Biochemist: The target is immunity protein Imm1: MDVLWSATDLESGRSSAIERHSGIEELADHFTALRSRGRGYVEVRRPGSEFPLLTLGFQDNHAVIHVFGDAERSSLLIGDGTAASDASVHVPIMDDLVVFSGDLALDVDRAWITVHHFIRTGRPAELGEWREL

The starting binder is a nanobody: QVQLVETGGGLVQAGGSLRLSCAASGNLRNVLMMGWFRQAPGKQRELVAAIYFGGPTEYADSVKGRFTISRDNTKGSVYLQMNSLKPEDTAVYYCAAQAIRPRGYLYDYWGRGTQVTVSS

Folding the sequences together gives this model.
């Protein structure tokens, strides 16, 4: 199962826009390493399509997921209740921490399962409810 | 593109109040944050207050309890209510917005700034 992806680099700790083309196992290993470091950012798309493009940013146990359906439109996945709705969660977008309300946070391990499902199916609508930006 | 225009600056005595307004126009999709920064002469620009998508706010420690950021989603306007002003609040105040693009890029948009002068 092939995927195109970019992520926070394990050696430098900085995000790279350079895409890798691999099987999902390489991405899973990379995510596991980022998870053990406590912070990371990943972008994924399926081979043959520039969109949809899915992103996952996480810090500690909280993650936020965007989808870009095209160059102009993005949406945020509604969270799973892991954080209180009025809480502030901080996750990286590339190298910058950005603040989101807690109702947009997912547990980081559930967020990874969500990304895996997207890579397998290519269907963002199956991942849950989206809030347009 | 996003255009930001600040109004409401001016001269005020210490202890007074001002309300800054920022009118935002253009393509406001994908905006994750709007906020206010300030720069005093010879100093670096610093965050004063930010409001994020969905409502969370952040404030510089030096203004907590005195300044309040708010947003009118119907007008696309952002406001900064400044109470109990001090001479050290004297600065040019800039409205800013941060938007996300594909490939994780964050783009910053800035207004021209409005002068706030607090006399003792």

Where do they meet?

Structural biologist: Mostly along the target's strands and neighboring loops. The binder's CDR1 lies by target S74 and V98, CDR2 by target L76, V99 and R131, and CDR3 by target E43, F68 and I93. Numbering runs sequentially along each chain, without an antibody scheme. All structures and binding effects here are predicted by computation, not measured at the bench.

Biochemist: Each round is compared with the best design so far, the parent. What does the binder replacement G104N do in CDR3?

Structural biologist: It ranks lower. The glycine backbone hydrogen-bonds to target E43, but the asparagine variant cannot be placed reliably, so its contacts offer no explanation.

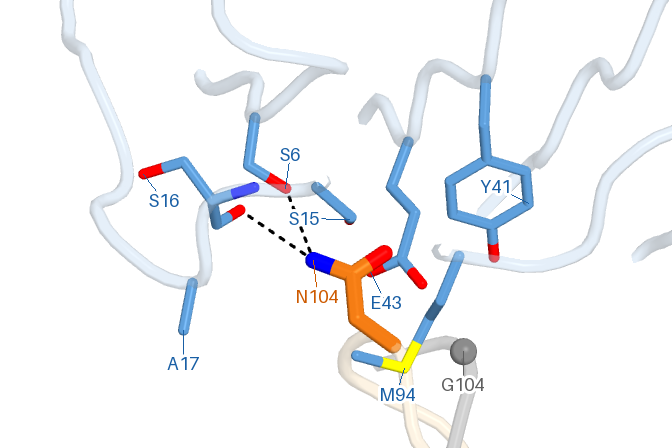
G104N near target S6, A17 and E43, with the old side chain gray, the new one orange and target residues blue. Dashes in these pictures mark polar contacts in a single prediction; only those that persist from model to model count as bonds in the text.

Biochemist: What about I100F in the same loop?

Structural biologist: It is predicted to be tolerated, ranking about the same. Isoleucine rests against target H66, F68 and I93. The larger ring also reaches target Y41 and T55, while binder Y52 and E58 pick up target V98 and V99, respectively. The extra contact brings no clear benefit, and the parent stays.

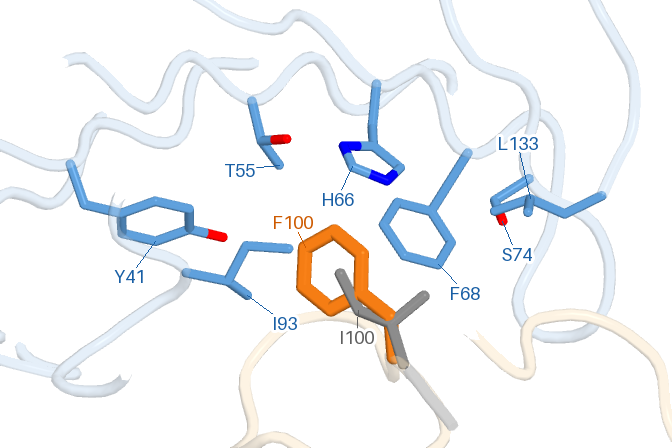
I100F among target Y41, T55, H66, F68 and I93.

Biochemist: And L32I in CDR1 with L106H in CDR3?

Structural biologist: Predicted binding is weaker. Binder L32 sits against target V98, F100 and L133, and binder L106 against target I93 and D96. The variant's placement is uncertain. Altered branching or a more polar ring might disturb this largely hydrophobic packing.

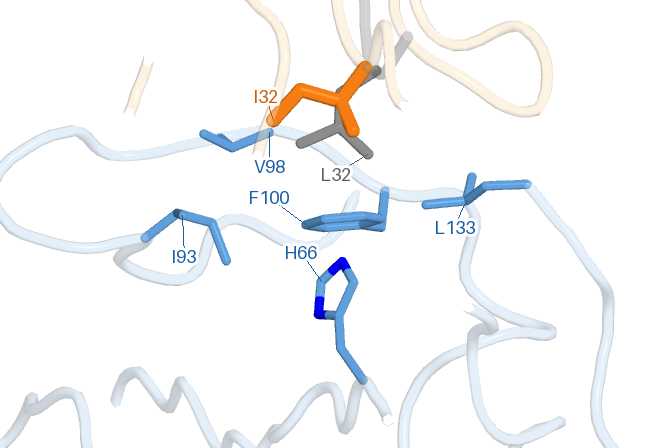
L32I beside target V98, F100 and L133.

Biochemist: How does G104R fare?

Structural biologist: It ranks below the parent. No dependable arrangement emerges to show whether the backbone bond to target E43 survives. A nearby glutamate is apparently not enough to make arginine suit this position.

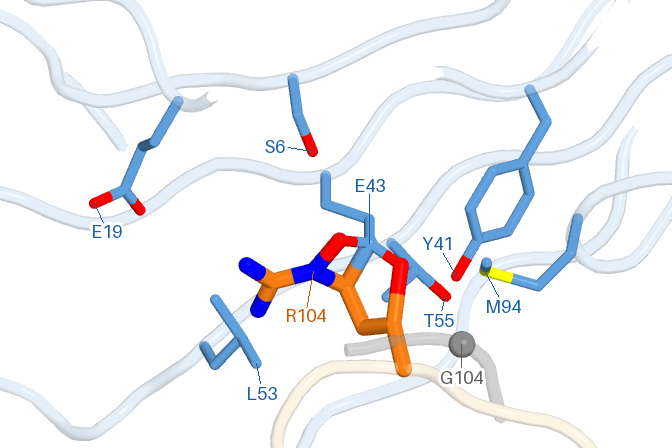
G104R near target E19, Y41 and E43.

Biochemist: What happens with G54E in CDR2?

Structural biologist: Predicted affinity is higher. Glycine only grazes target S101, whereas glutamate lies against target R131 and forms a salt bridge with it. Pairing those opposite charges probably explains the gain, and G54E is carried forward.

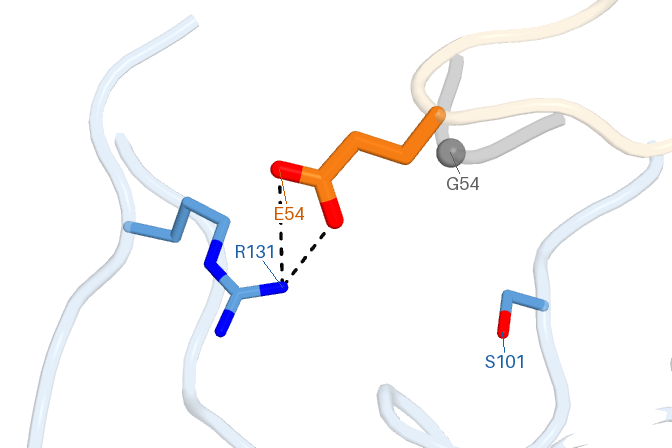
G54E with target S101 and R131.

Biochemist: And F53L with P56F, on either side of it?

Structural biologist: That design ranks far lower, with no trustworthy docked position. In the parent, binder F53 nestles among target L76, L104, R131 and L133, and binder P56 meets target V99 and S101. Leucine may fill less of the ring's space, or losing proline may loosen the loop.

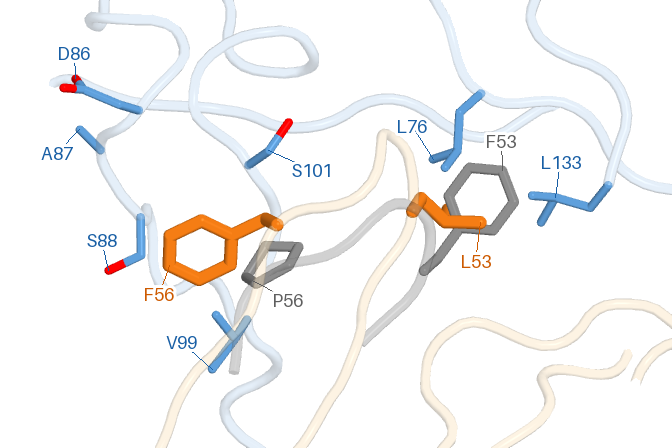
F53L and P56F near target L76, V99, S101 and L133.

Biochemist: What about V31S in CDR1 with F53A?

Structural biologist: It is expected to be a much weaker binder, and its geometry is unresolved. Binder V31 merely brushes target L133, so stripping the ring from the target's leucine cluster seems the likelier cause, though neither replacement is isolated.

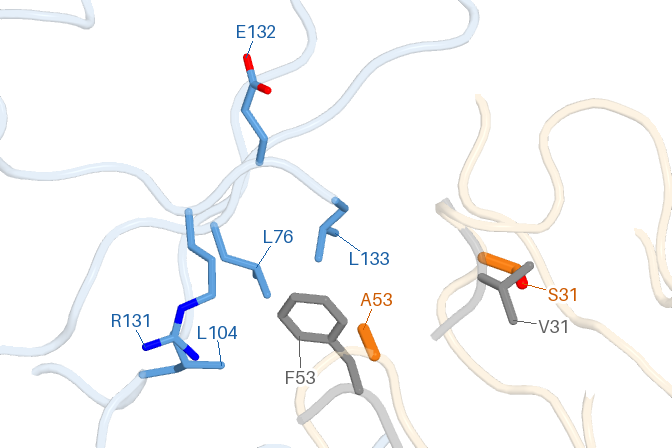
F53A and V31S near target L76, L104, R131 and L133.

Biochemist: Suppose F53D comes with P102V in CDR3?

Structural biologist: The pair is predicted to be very damaging, leaving no convincing complex. Aspartate would put a charge among those target leucines. Valine also replaces a proline that fits against target F51, F68 and A71, so both could contribute.

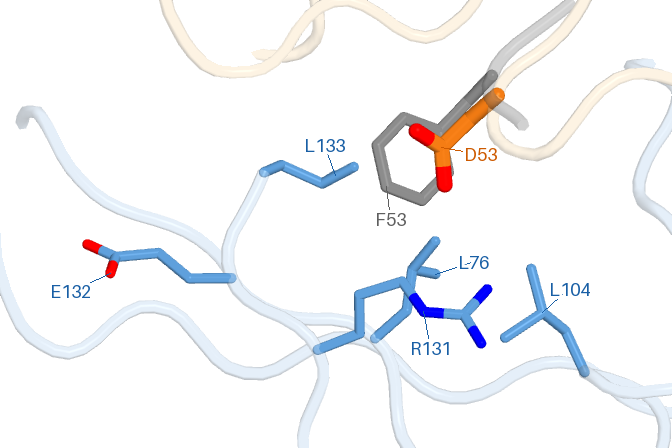
F53D among target L76, L104, R131 and L133.

Biochemist: How do E54S and R103S do together?

Structural biologist: Predicted binding is far weaker. In this parent, binder E54 pairs with target R131, and binder R103 in CDR3 pairs with target E19, despite lying near the positive target R45. The variant has no clear placement, but serines could keep neither salt bridge, which may explain the drop.

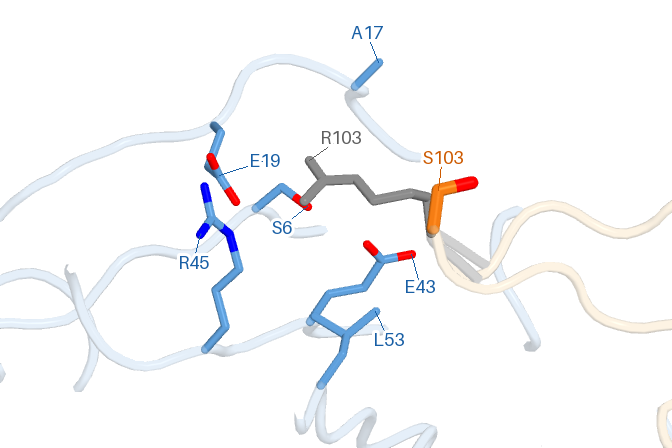
R103S near target E19, E43 and R45.

Biochemist: And P56G combined with G104R?

Structural biologist: This ranks much lower, and where it sits is uncertain. Glycine would give up the proline's contact with target V99 and S101 and make CDR2 more flexible. However, G104R is already unfavorable alone in the starting design, so the proline's share is unknown.

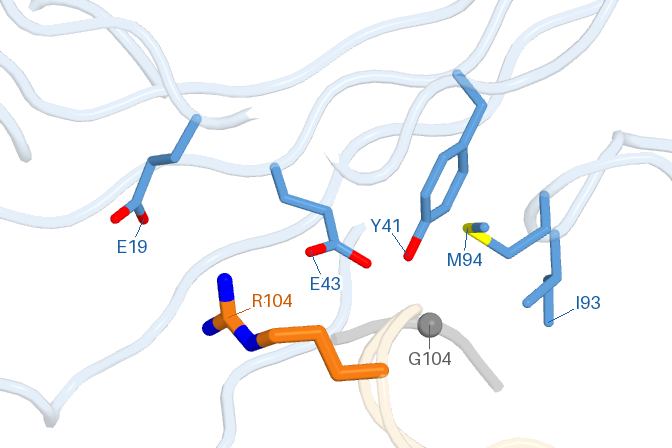
G104R, with the variant laid onto the earlier design's pose, near target E19, Y41 and E43.

Biochemist: What does A99V with I100F do in CDR3?

Structural biologist: The combination is predicted to be advantageous and becomes the parent. Neither alanine nor valine at binder position 99 steadily touches the target. Binder F100 keeps the contacts with target H66, F68 and I93 and adds Y41. Elsewhere, binder Q98 gains a hydrogen bond to target D96, and binder L32 trades target L133 for I93. Since I100F alone is neutral in the starting design, valine may help by shaping the loop around the ring, although this parent also carries G54E.

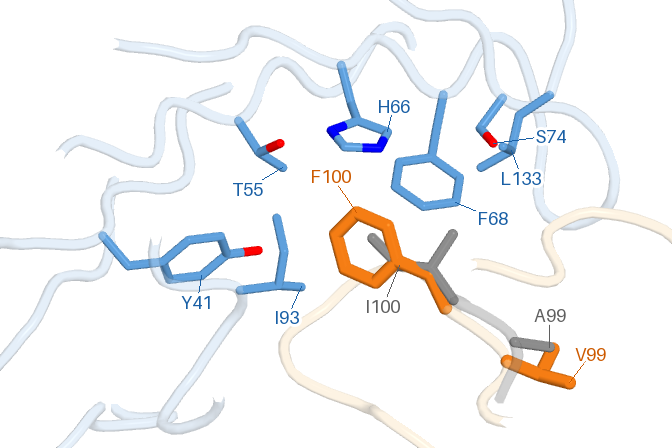
I100F and A99V with target Y41, H66, F68 and I93.

Biochemist: What about Q98F next door?

Structural biologist: Predicted affinity is lower. Glutamine hydrogen-bonds to target D96, which a phenylalanine side chain cannot do, and the ring finds no lasting partner. Binder L106 also loses target I93. Binder L32 regains target L133 and binder R103 forms a salt bridge with target E50, but these apparently do not compensate.

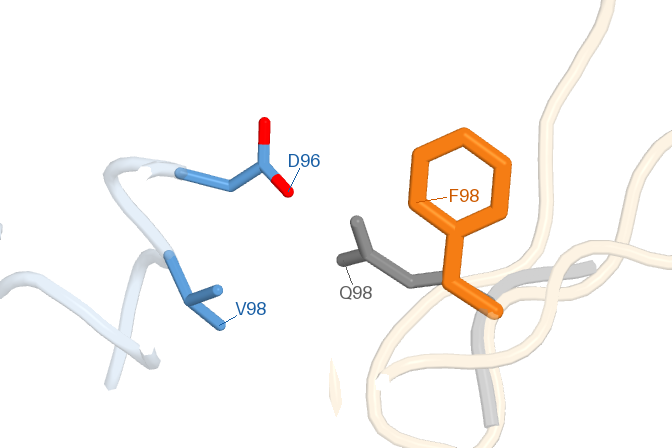
Q98F beside target D96 and V98.

Biochemist: And G104N with Y105R, further along CDR3?

Structural biologist: This ranks higher, so both are carried forward. Binder N104 keeps the backbone bond to target E43, adds a hydrogen bond to target S6 and leans on target A17. Binder position 105 only skims target M94 as either tyrosine or arginine, while binder R29 gains contact with target E72. Asparagine's new contacts plausibly help, yet G104N alone ranks lower in the starting design. Its value may depend on Y105R or on the replacements already kept.

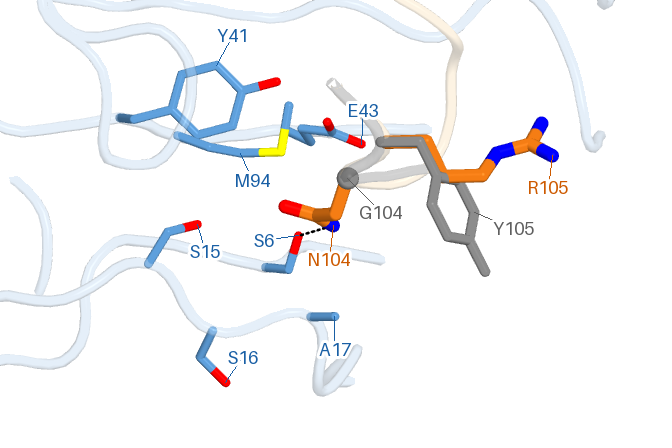
G104N and Y105R near target S6, A17, E43 and M94.

Biochemist: How does L32R with R103G turn out?

Structural biologist: It is expected to be a far weaker binder, with no reliable orientation. Arginine would bring charge to where binder L32 meets the hydrophobic target I93, V98 and F100. Binder R103 now has a backbone bond to target E43, a salt bridge to target E19 and contact with target L53, and glycine removes its side chain. Either change could be responsible.

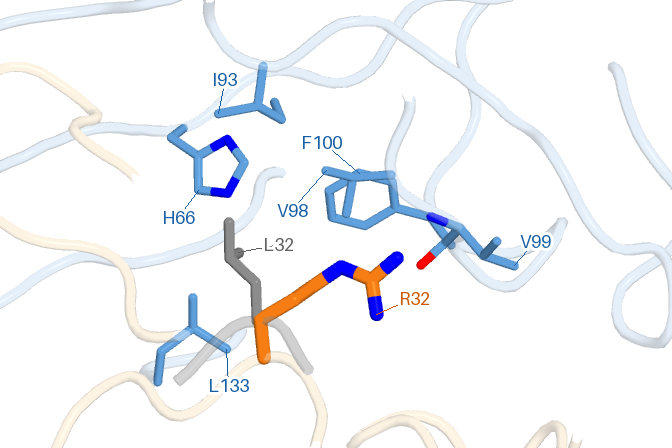
L32R among target I93, V98 and F100.

Biochemist: What about E54I alone?

Structural biologist: Predicted affinity is much lower, and the complex is poorly defined. Glutamate pairs with target R131, though it also lies near the negative target D103. Isoleucine is uncharged and branched, so losing the salt bridge, perhaps with a poorer fit, seems to outweigh any relief of repulsion.

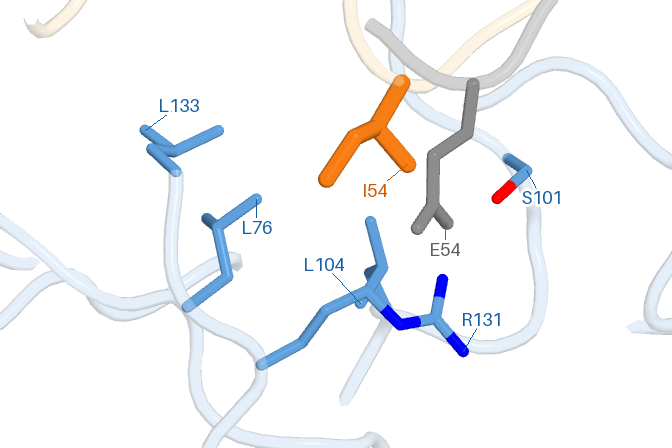
E54I near target S101, L104 and R131.

Biochemist: And L106S?

Structural biologist: It ranks far below the parent. Leucine covers target I93, M94 and D96, whereas serine hardly reaches M94. Binder N27 and R29 also lose target E72, and binder N104 loses its bond to target S6. A new salt bridge from binder R101 to target E72 and contact between binder P102 and target L53 do not make up for this. The leucine's bulk probably helps seat the wider interface.

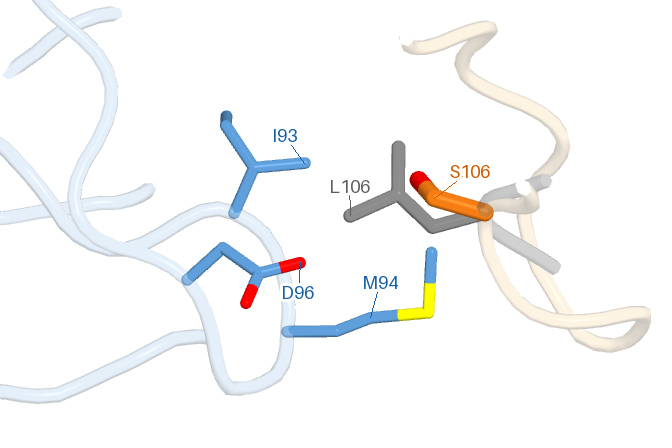
L106S beside target I93, M94 and D96.

Biochemist: Which design comes out best overall?

Structural biologist: The one carrying G54E, A99V, I100F, G104N and Y105R. It ranks far higher than the start, and its interface is predicted with confidence.

Its sequence is: QVQLVETGGGLVQAGGSLRLSCAASGNLRNVLMMGWFRQAPGKQRELVAAIYFEGPTEYADSVKGRFTISRDNTKGSVYLQMNSLKPEDTAVYYCAAQVFRPRNRLYDYWGRGTQVTVSS

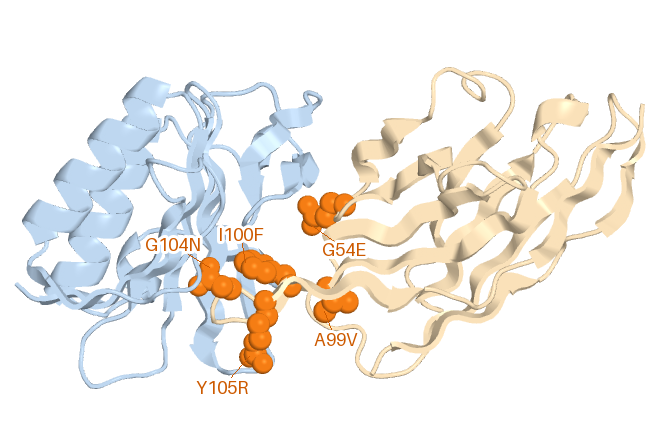
The whole final complex, with the target pale blue, the binder pale orange and side chains that differ from the start as orange spheres.

Biochemist: So what does this target want from a binder?

Structural biologist: The predictions favor hydrophobic packing supported by well-placed polar groups. That means an aromatic ring at binder position 53 against target L76, L104 and L133, and leucines at binder positions 32 and 106 around target I93. Binder F100, accompanied by binder V99, suits target Y41, H66 and F68. Among polar groups, they favor binder E54 facing target R131 and binder Q98 facing target D96. Binder N104, facing target S6, is favored only alongside R105 in the later parent.

The clearest things to avoid, judging by single replacements, are losing the acid at binder position 54, shrinking 106 to serine, and putting phenylalanine at 98 or arginine at 104. The predictions also discourage replacing binder L32, F53, P56, P102 or R103, though that evidence comes entirely from paired replacements.